Q: The target is a HypC/HybG/HupF family hydrogenase formation chaperone from Desulfurococcales: MCLGYPAEIVEVYKSGTGLKLAKVRMGGLLKEVILGVEDAKVGDYVIVHAGVAISKIEEDELKDILELYEEIERELASK

The starting minibinder is: SEEEKKMRLIIKGIMVFKSAIARYGEKDPEKARRVIDDFDREVEEAKKNGDLSYEEVKRLIRKGVKYFLNN

Co-folded model of the target and the binder:
Amino acid sequence: MCLGYPAEIVEVYKSGTGLKLAKVRMGGLLKEVILGVEDAKVGDYVIVHAGVAISKIEEDELKDILELYEEIERELASK
Amino acid sequence: SEEEKKMRLIIKGIMVFKSAIARYGEKDPEKARRVIDDFDREVEEAKKNGDLSYEEVKRLIRKGVKYFLNN
């Protein structure tokens, strides 16, 4: 099963090869990912798996998903 | 629809959980695998019983996190 994390898109651009790329933020970390979704833009949240943004987190699910992610991270980071 | 939203929440919630267990369990991959396998089994049981909802998935996630931390 895929490993995924939520991240906010902070920049969208194309590589020299024409791939759609994004810089995303997870917590305080910035990462570059391939955009696997066509309609994602700066400010959107995505699920990232294996260096690819594979799904956009919709507005009606964002609060719930971020709350769950933060809860899990908080519990696990205490170790 | 509300049913579609519930399924999207379930799918994304499971992805987030498994990602976190894999990251925090990288030094003990067998424990991480046991936690994920147990979680998967419980999700399948819930599906068979007609009990799968976002609330039940969150309960199972919390149970899996506790198991990971205590073992």

How does it sit?

A: Every structure and binding effect here is a model's prediction, not an experimental result. On binder helix 1, R8 and K12 form salt bridges with target E61, while V16 rests against target P6 and Y69. Helix 3 lays hydrophobic side chains along L68, I72 and L76 of the target's helix. This design begins as the current lead, on which each mutant is built and against which it is judged.

Q: Briefly, what do binder substitutions V16→I and R62→N do?

A: Predicted binding is about the same, so neither is kept. The larger I16 additionally reaches target I47, while N62 gives up the salt bridge to target E71. A gain and a loss may cancel.

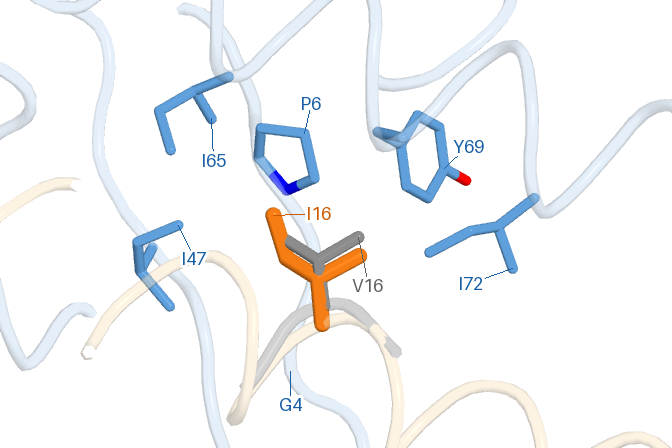
V16→I near target P6, I47 and Y69, with the old side chain gray, the new orange and target residues blue. Dashes in these pictures mark polar contacts in a single prediction; a bond that most other predictions lack is treated as absent in the text.

Q: Tag R8→E with K18→A: better, worse or tie?

A: Worse, as modelled. A18 touches target L3, but position 8 trades salt bridges to target D60 and E61 for a negative charge beside E61. Repulsion is a likely contributor.

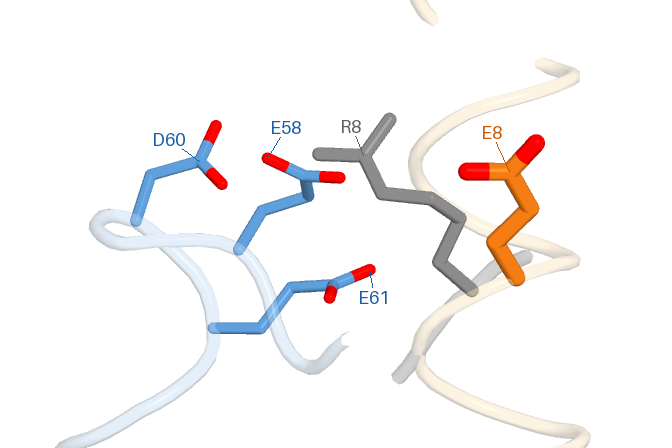
R8→E beside target E58, D60 and E61.

Q: Is K12→V with G13→M and L69→Q worth ordering?

A: No, predicted binding drops. V12 keeps target I47 and I65 but loses I57 and the E61 salt bridge. M13 meets target L68 and Q69 hydrogen-bonds to the target backbone, apparently without compensating.

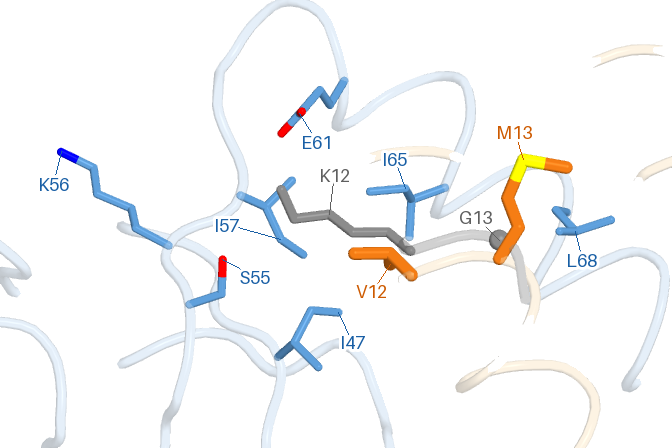
K12→V and G13→M near target I47, E61, I65 and L68.

Q: In short, L69→R and binding?

A: Little predicted effect, so leucine stays. On helix 3, arginine exchanges contact with target L76 and K79 for a hydrogen bond to the target's E75 backbone, seemingly an even trade.

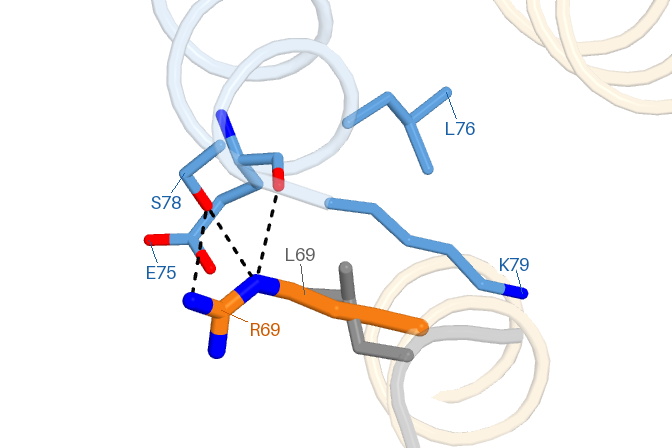
L69→R beside target E75, L76 and K79.

Q: Better, worse or tie for L9→S?

A: Worse, by prediction. Leucine on helix 1 lies against target E61 and I65, which serine only grazes. The short side chain probably leaves that space underfilled.

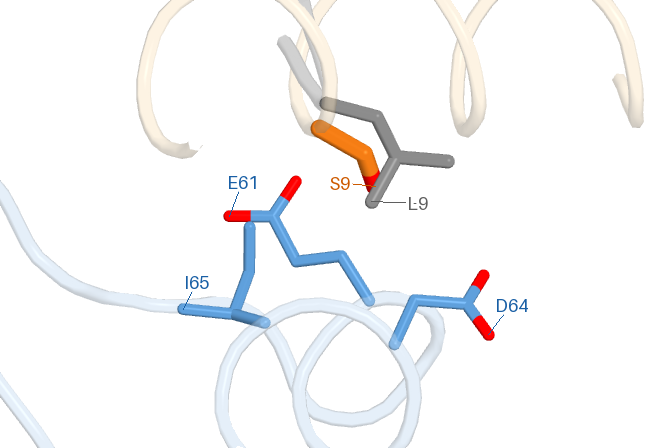
L9→S near target E61, D64 and I65.

Q: Should I order L9→W with Y24→E and I61→L?

A: No, expected binding falls sharply, and no reliable placement shows the new contacts. Binder Y24 normally hydrogen-bonds to target E73, which glutamate might repel. The other substitutions could disturb packing on target I65, L68 and I72.

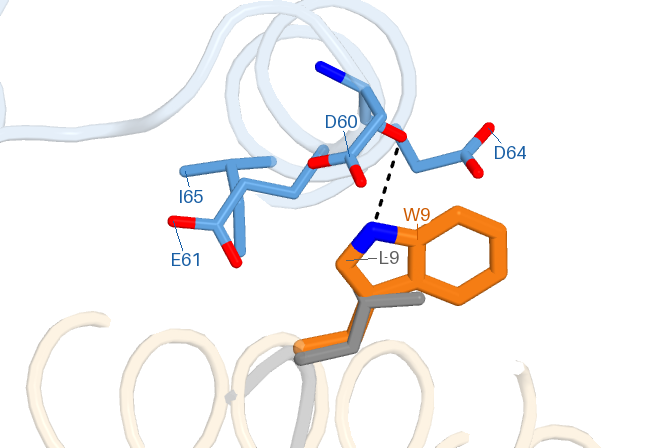
L9→W near target E61, D64 and I65.

Q: Briefly, F17→I with Y54→M and L69→K?

A: They impair predicted binding. I17 gains packing on target L68 and I72, and K69 pairs with target E75. However, M54 loses tyrosine's hydrogen bond to the target's D64 backbone and scarcely reaches L68, which may outweigh those gains.

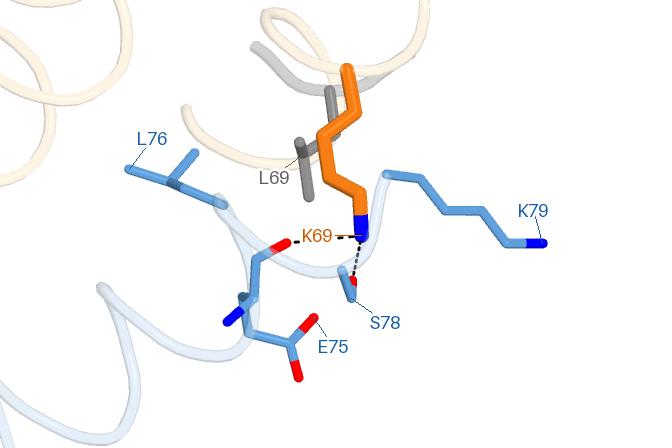
L69→K beside target E75, L76 and K79.

Q: How would you tag R8→V with Y54→E?

A: Far worse in the prediction, with no dependable arrangement. Valine cannot keep arginine's salt bridges to target D60 and E61, and glutamate replaces a ring lying against target D64. Both plausibly suit this acidic stretch poorly.

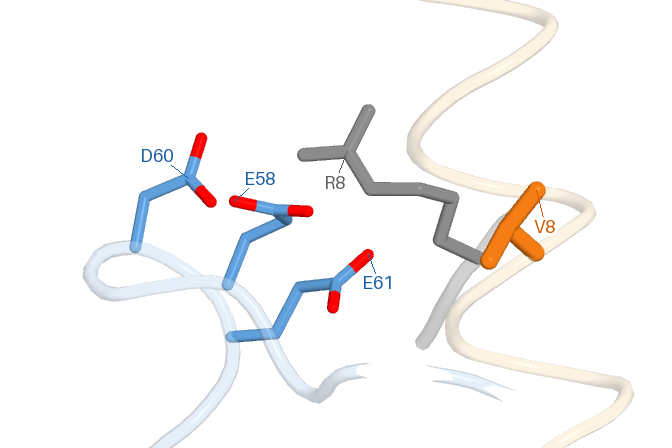
R8→V near target E58, D60 and E61.

Q: I'm considering K5→H with A20→D and V65→F. Does it beat the current lead?

A: No, predicted binding drops steeply, and the placement is uncertain. Histidine may lose lysine's hydrogen bond to target D60, aspartate may repel target E73, and phenylalanine may crowd target L76. Their effects cannot be separated.

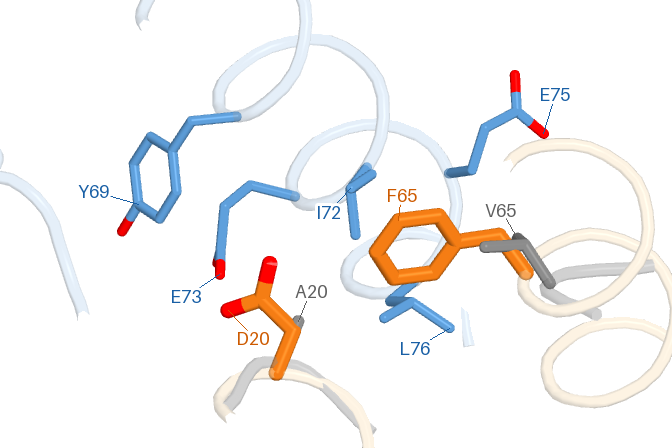
V65→F and A20→D laid onto the earlier design's pose, near target I72, E73 and L76.

Q: What do K12→F and S19→V do to binding?

A: They weaken it in the model. Both still pack against the target, but F12 loses the salt bridge to target E61, and V19 the hydrogen bond to target G4. Hydrophobic contact seems a poor replacement for these polar links.

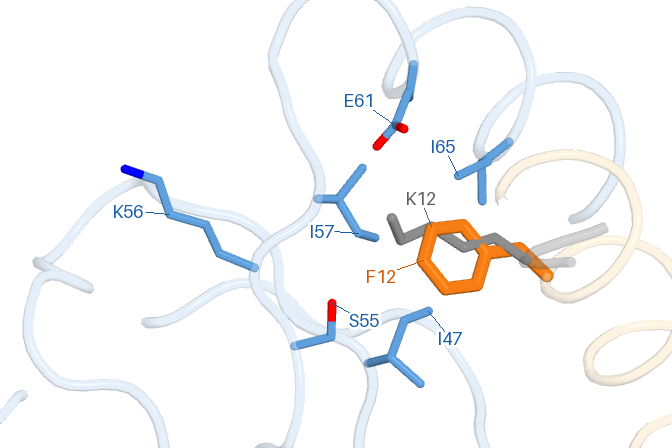
K12→F among target I47, I57, E61 and I65.

Q: Which tag fits L9→T with K12→R?

A: Far worse, as computed. R12 keeps lysine's partners and adds hydrogen bonds, while T9 hydrogen-bonds to target E61 but leaves target I65. Binder R8 also loses its salt bridge to target D60. Shortening position 9 may hurt, but the contacts hardly explain so large a drop.

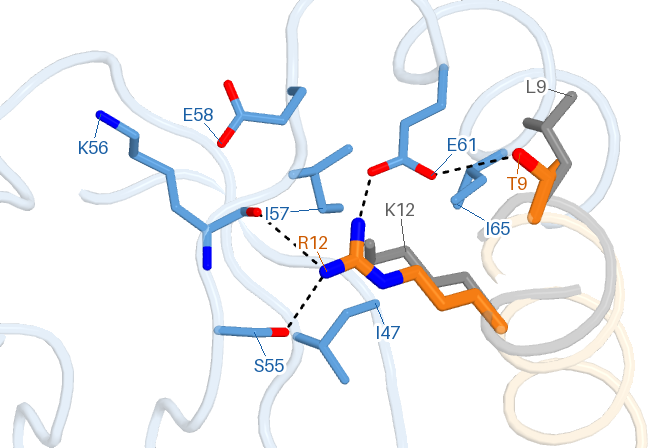
K12→R and L9→T near target S55, K56, E61 and I65.

Q: Would K12→Q alone be a better order?

A: No, modelled binding drops. Glutamine keeps target I47 and I65, loses I57, and offers E61 a hydrogen bond in place of a salt bridge. This suggests that lysine's charge and reach both matter.

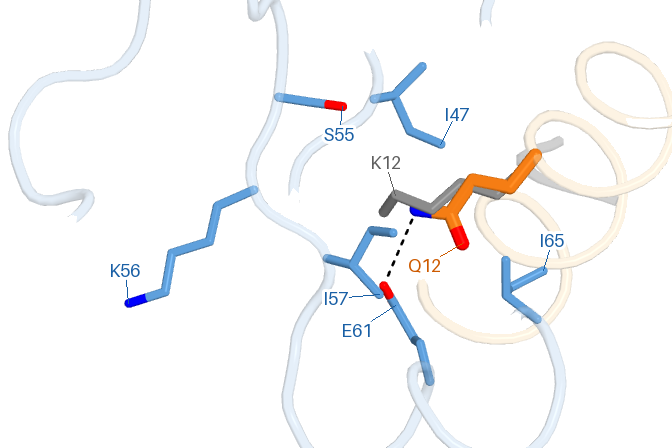
K12→Q among target I47, I57, E61 and I65.

Q: In brief, F17→R with L69→Y?

A: They greatly impair predicted binding, leaving no trustworthy pose. F17 only brushes target I72, while L69 covers target L76. A charge beside that hydrophobic surface could be costly, though the contacts cannot settle the cause.

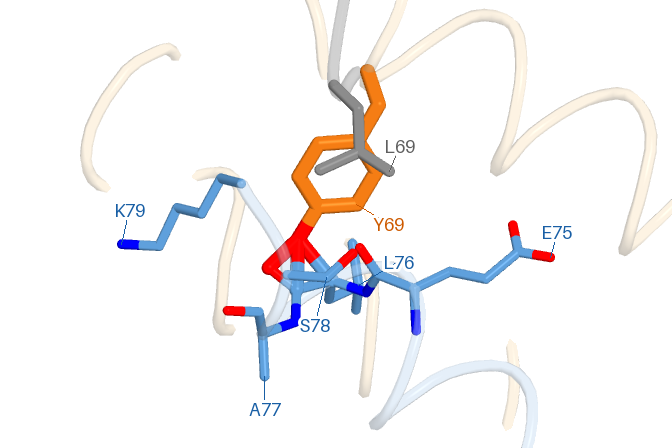
L69→Y beside target E75, L76 and K79.

Q: Better, worse or tie for V16→I with S19→M and Y54→W?

A: Better, by prediction, and this mutant becomes the current lead. Position 16 shifts from target P6 and Y69 to I47 and I65. M19 gives up the hydrogen bond to target G4 and meets target H49. W54 loses its hydrogen bond but still covers target D64 and L68, so a broad ring may matter more there. No substitution can take sole credit.

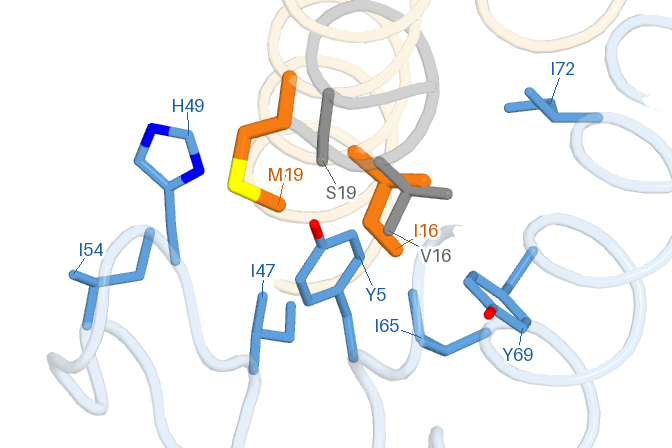
V16→I and S19→M near target I47, H49 and I65.

Q: Should I order L9→K with V65→I on that background?

A: Yes, expected binding improves, and both carry forward. Lysine's long stem preserves leucine's packing while its charged tip adds a salt bridge to target D64. Binder position 65 moves from target L76 to I72. Either change could contribute.

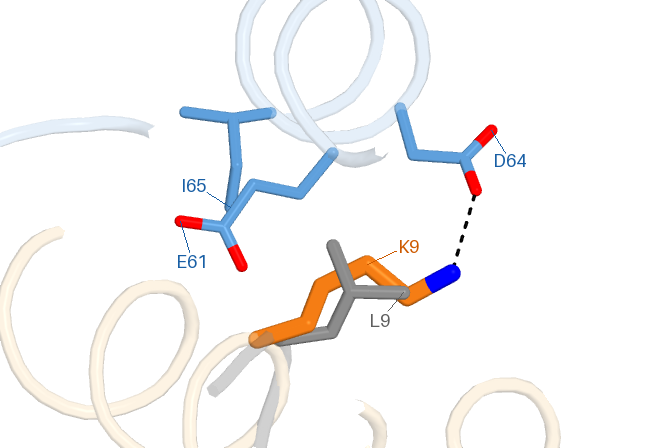
L9→K beside target E61, D64 and I65.

Q: Briefly, K9→N with I65→M?

A: They impair computed binding. M65 spreads across target I72, E75 and L76, but N9 has only a hydrogen bond to target D64 in place of lysine's packing and salt bridge. Again, position 9 seems to need length.

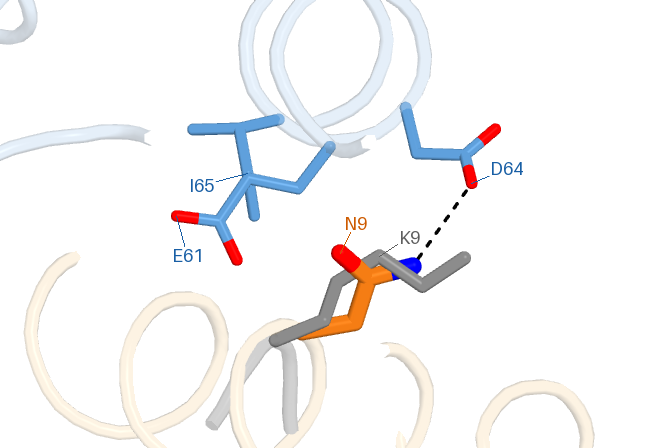
K9→N beside target E61, D64 and I65.

Q: What tag does M19→S get?

A: Better, as modelled, making it the current lead. Methionine's contacts with target I47 and H49 give way to hydrogen bonds with target G4 and Y5, and binder M15 bonds backbone to backbone with G4. Restoring the small serine probably lets the target's N-terminal segment settle against helix 1.

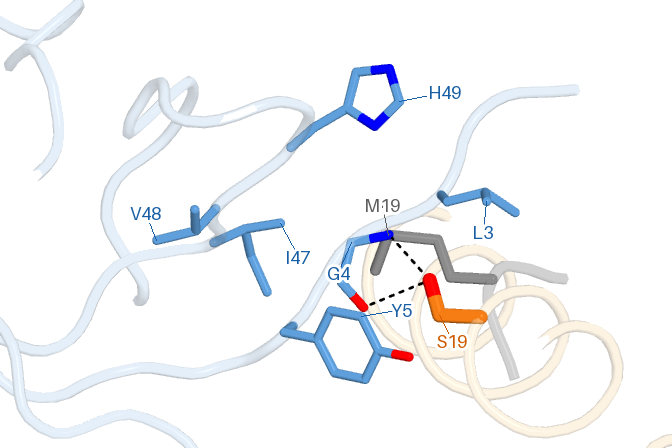
M19→S near target G4, Y5, I47 and H49.

Q: Is I16→E with Y24→M one to order?

A: No, predicted binding is far weaker, with no reliable pose. Glutamate would put a charge where isoleucine nestles among target P6, I47 and Y69, and methionine lacks tyrosine's hydroxyl for target E73. Either could be damaging.

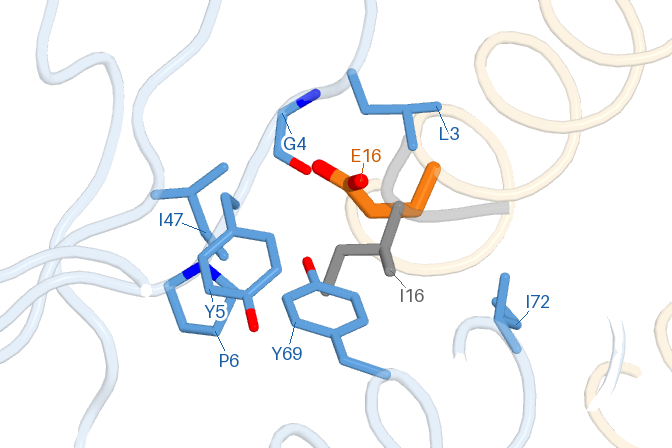
I16→E near target P6, I47 and Y69.

Q: In short, K18→H with R23→K and K48→E?

A: They strongly impair predicted binding. K23 keeps the salt bridge to target E73 but loses arginine's hold on target Y5. H18 adds a hydrogen bond to target C2, and position 48, on helix 2, makes no lasting target contact either way. Losing Y5 may matter, but the size of the drop is unexplained.

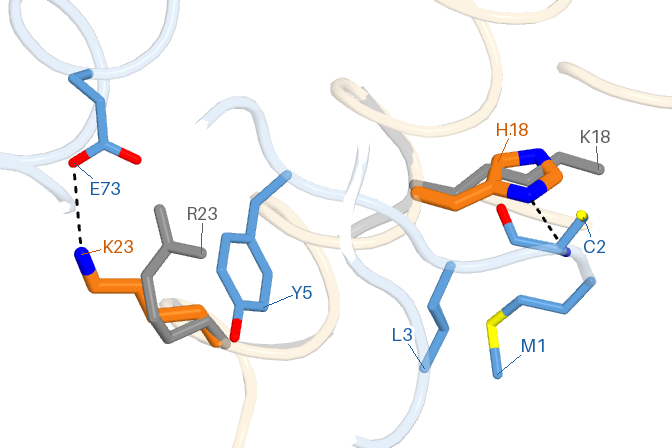
R23→K and K18→H near target M1, C2, Y5 and E73.

Q: Which design comes out best?

A: The one carrying L9→K, V16→I, Y54→W and V65→I, with S19 restored, is predicted to bind far better than the start: SEEEKKMRKIIKGIMIFKSAIARYGEKDPEKARRVIDDFDREVEEAKKNGDLSWEEVKRLIRKGIKYFLNN

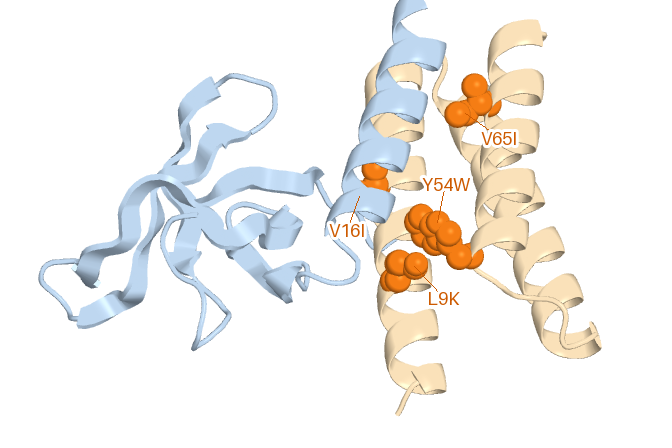
The final complex, with the target pale blue, the binder pale orange and side chains that differ from the start as orange spheres.

Q: What does this target want from a binder?

A: The predictions favor long, positive side chains at binder positions 9 and 12, where lysines pack against the target while pairing with its D64 and E61. Further along helix 1, they favor hydrophobic I16 against target P6, I47 and Y69, small polar S19 beside target G4 and Y5, and R23 and Y24 engaging target E73. On helix 3, an aromatic residue at 54 and hydrophobic I61, I65 and F68 cover the target's L68, I72 and L76, while position 69 tolerates arginine.

They disfavor shortening binder position 9, neutralizing 12 or putting methionine at 19. Acidic residues at binder positions 8, 16, 20, 24 and 54 also look best avoided, although each appears only alongside other substitutions.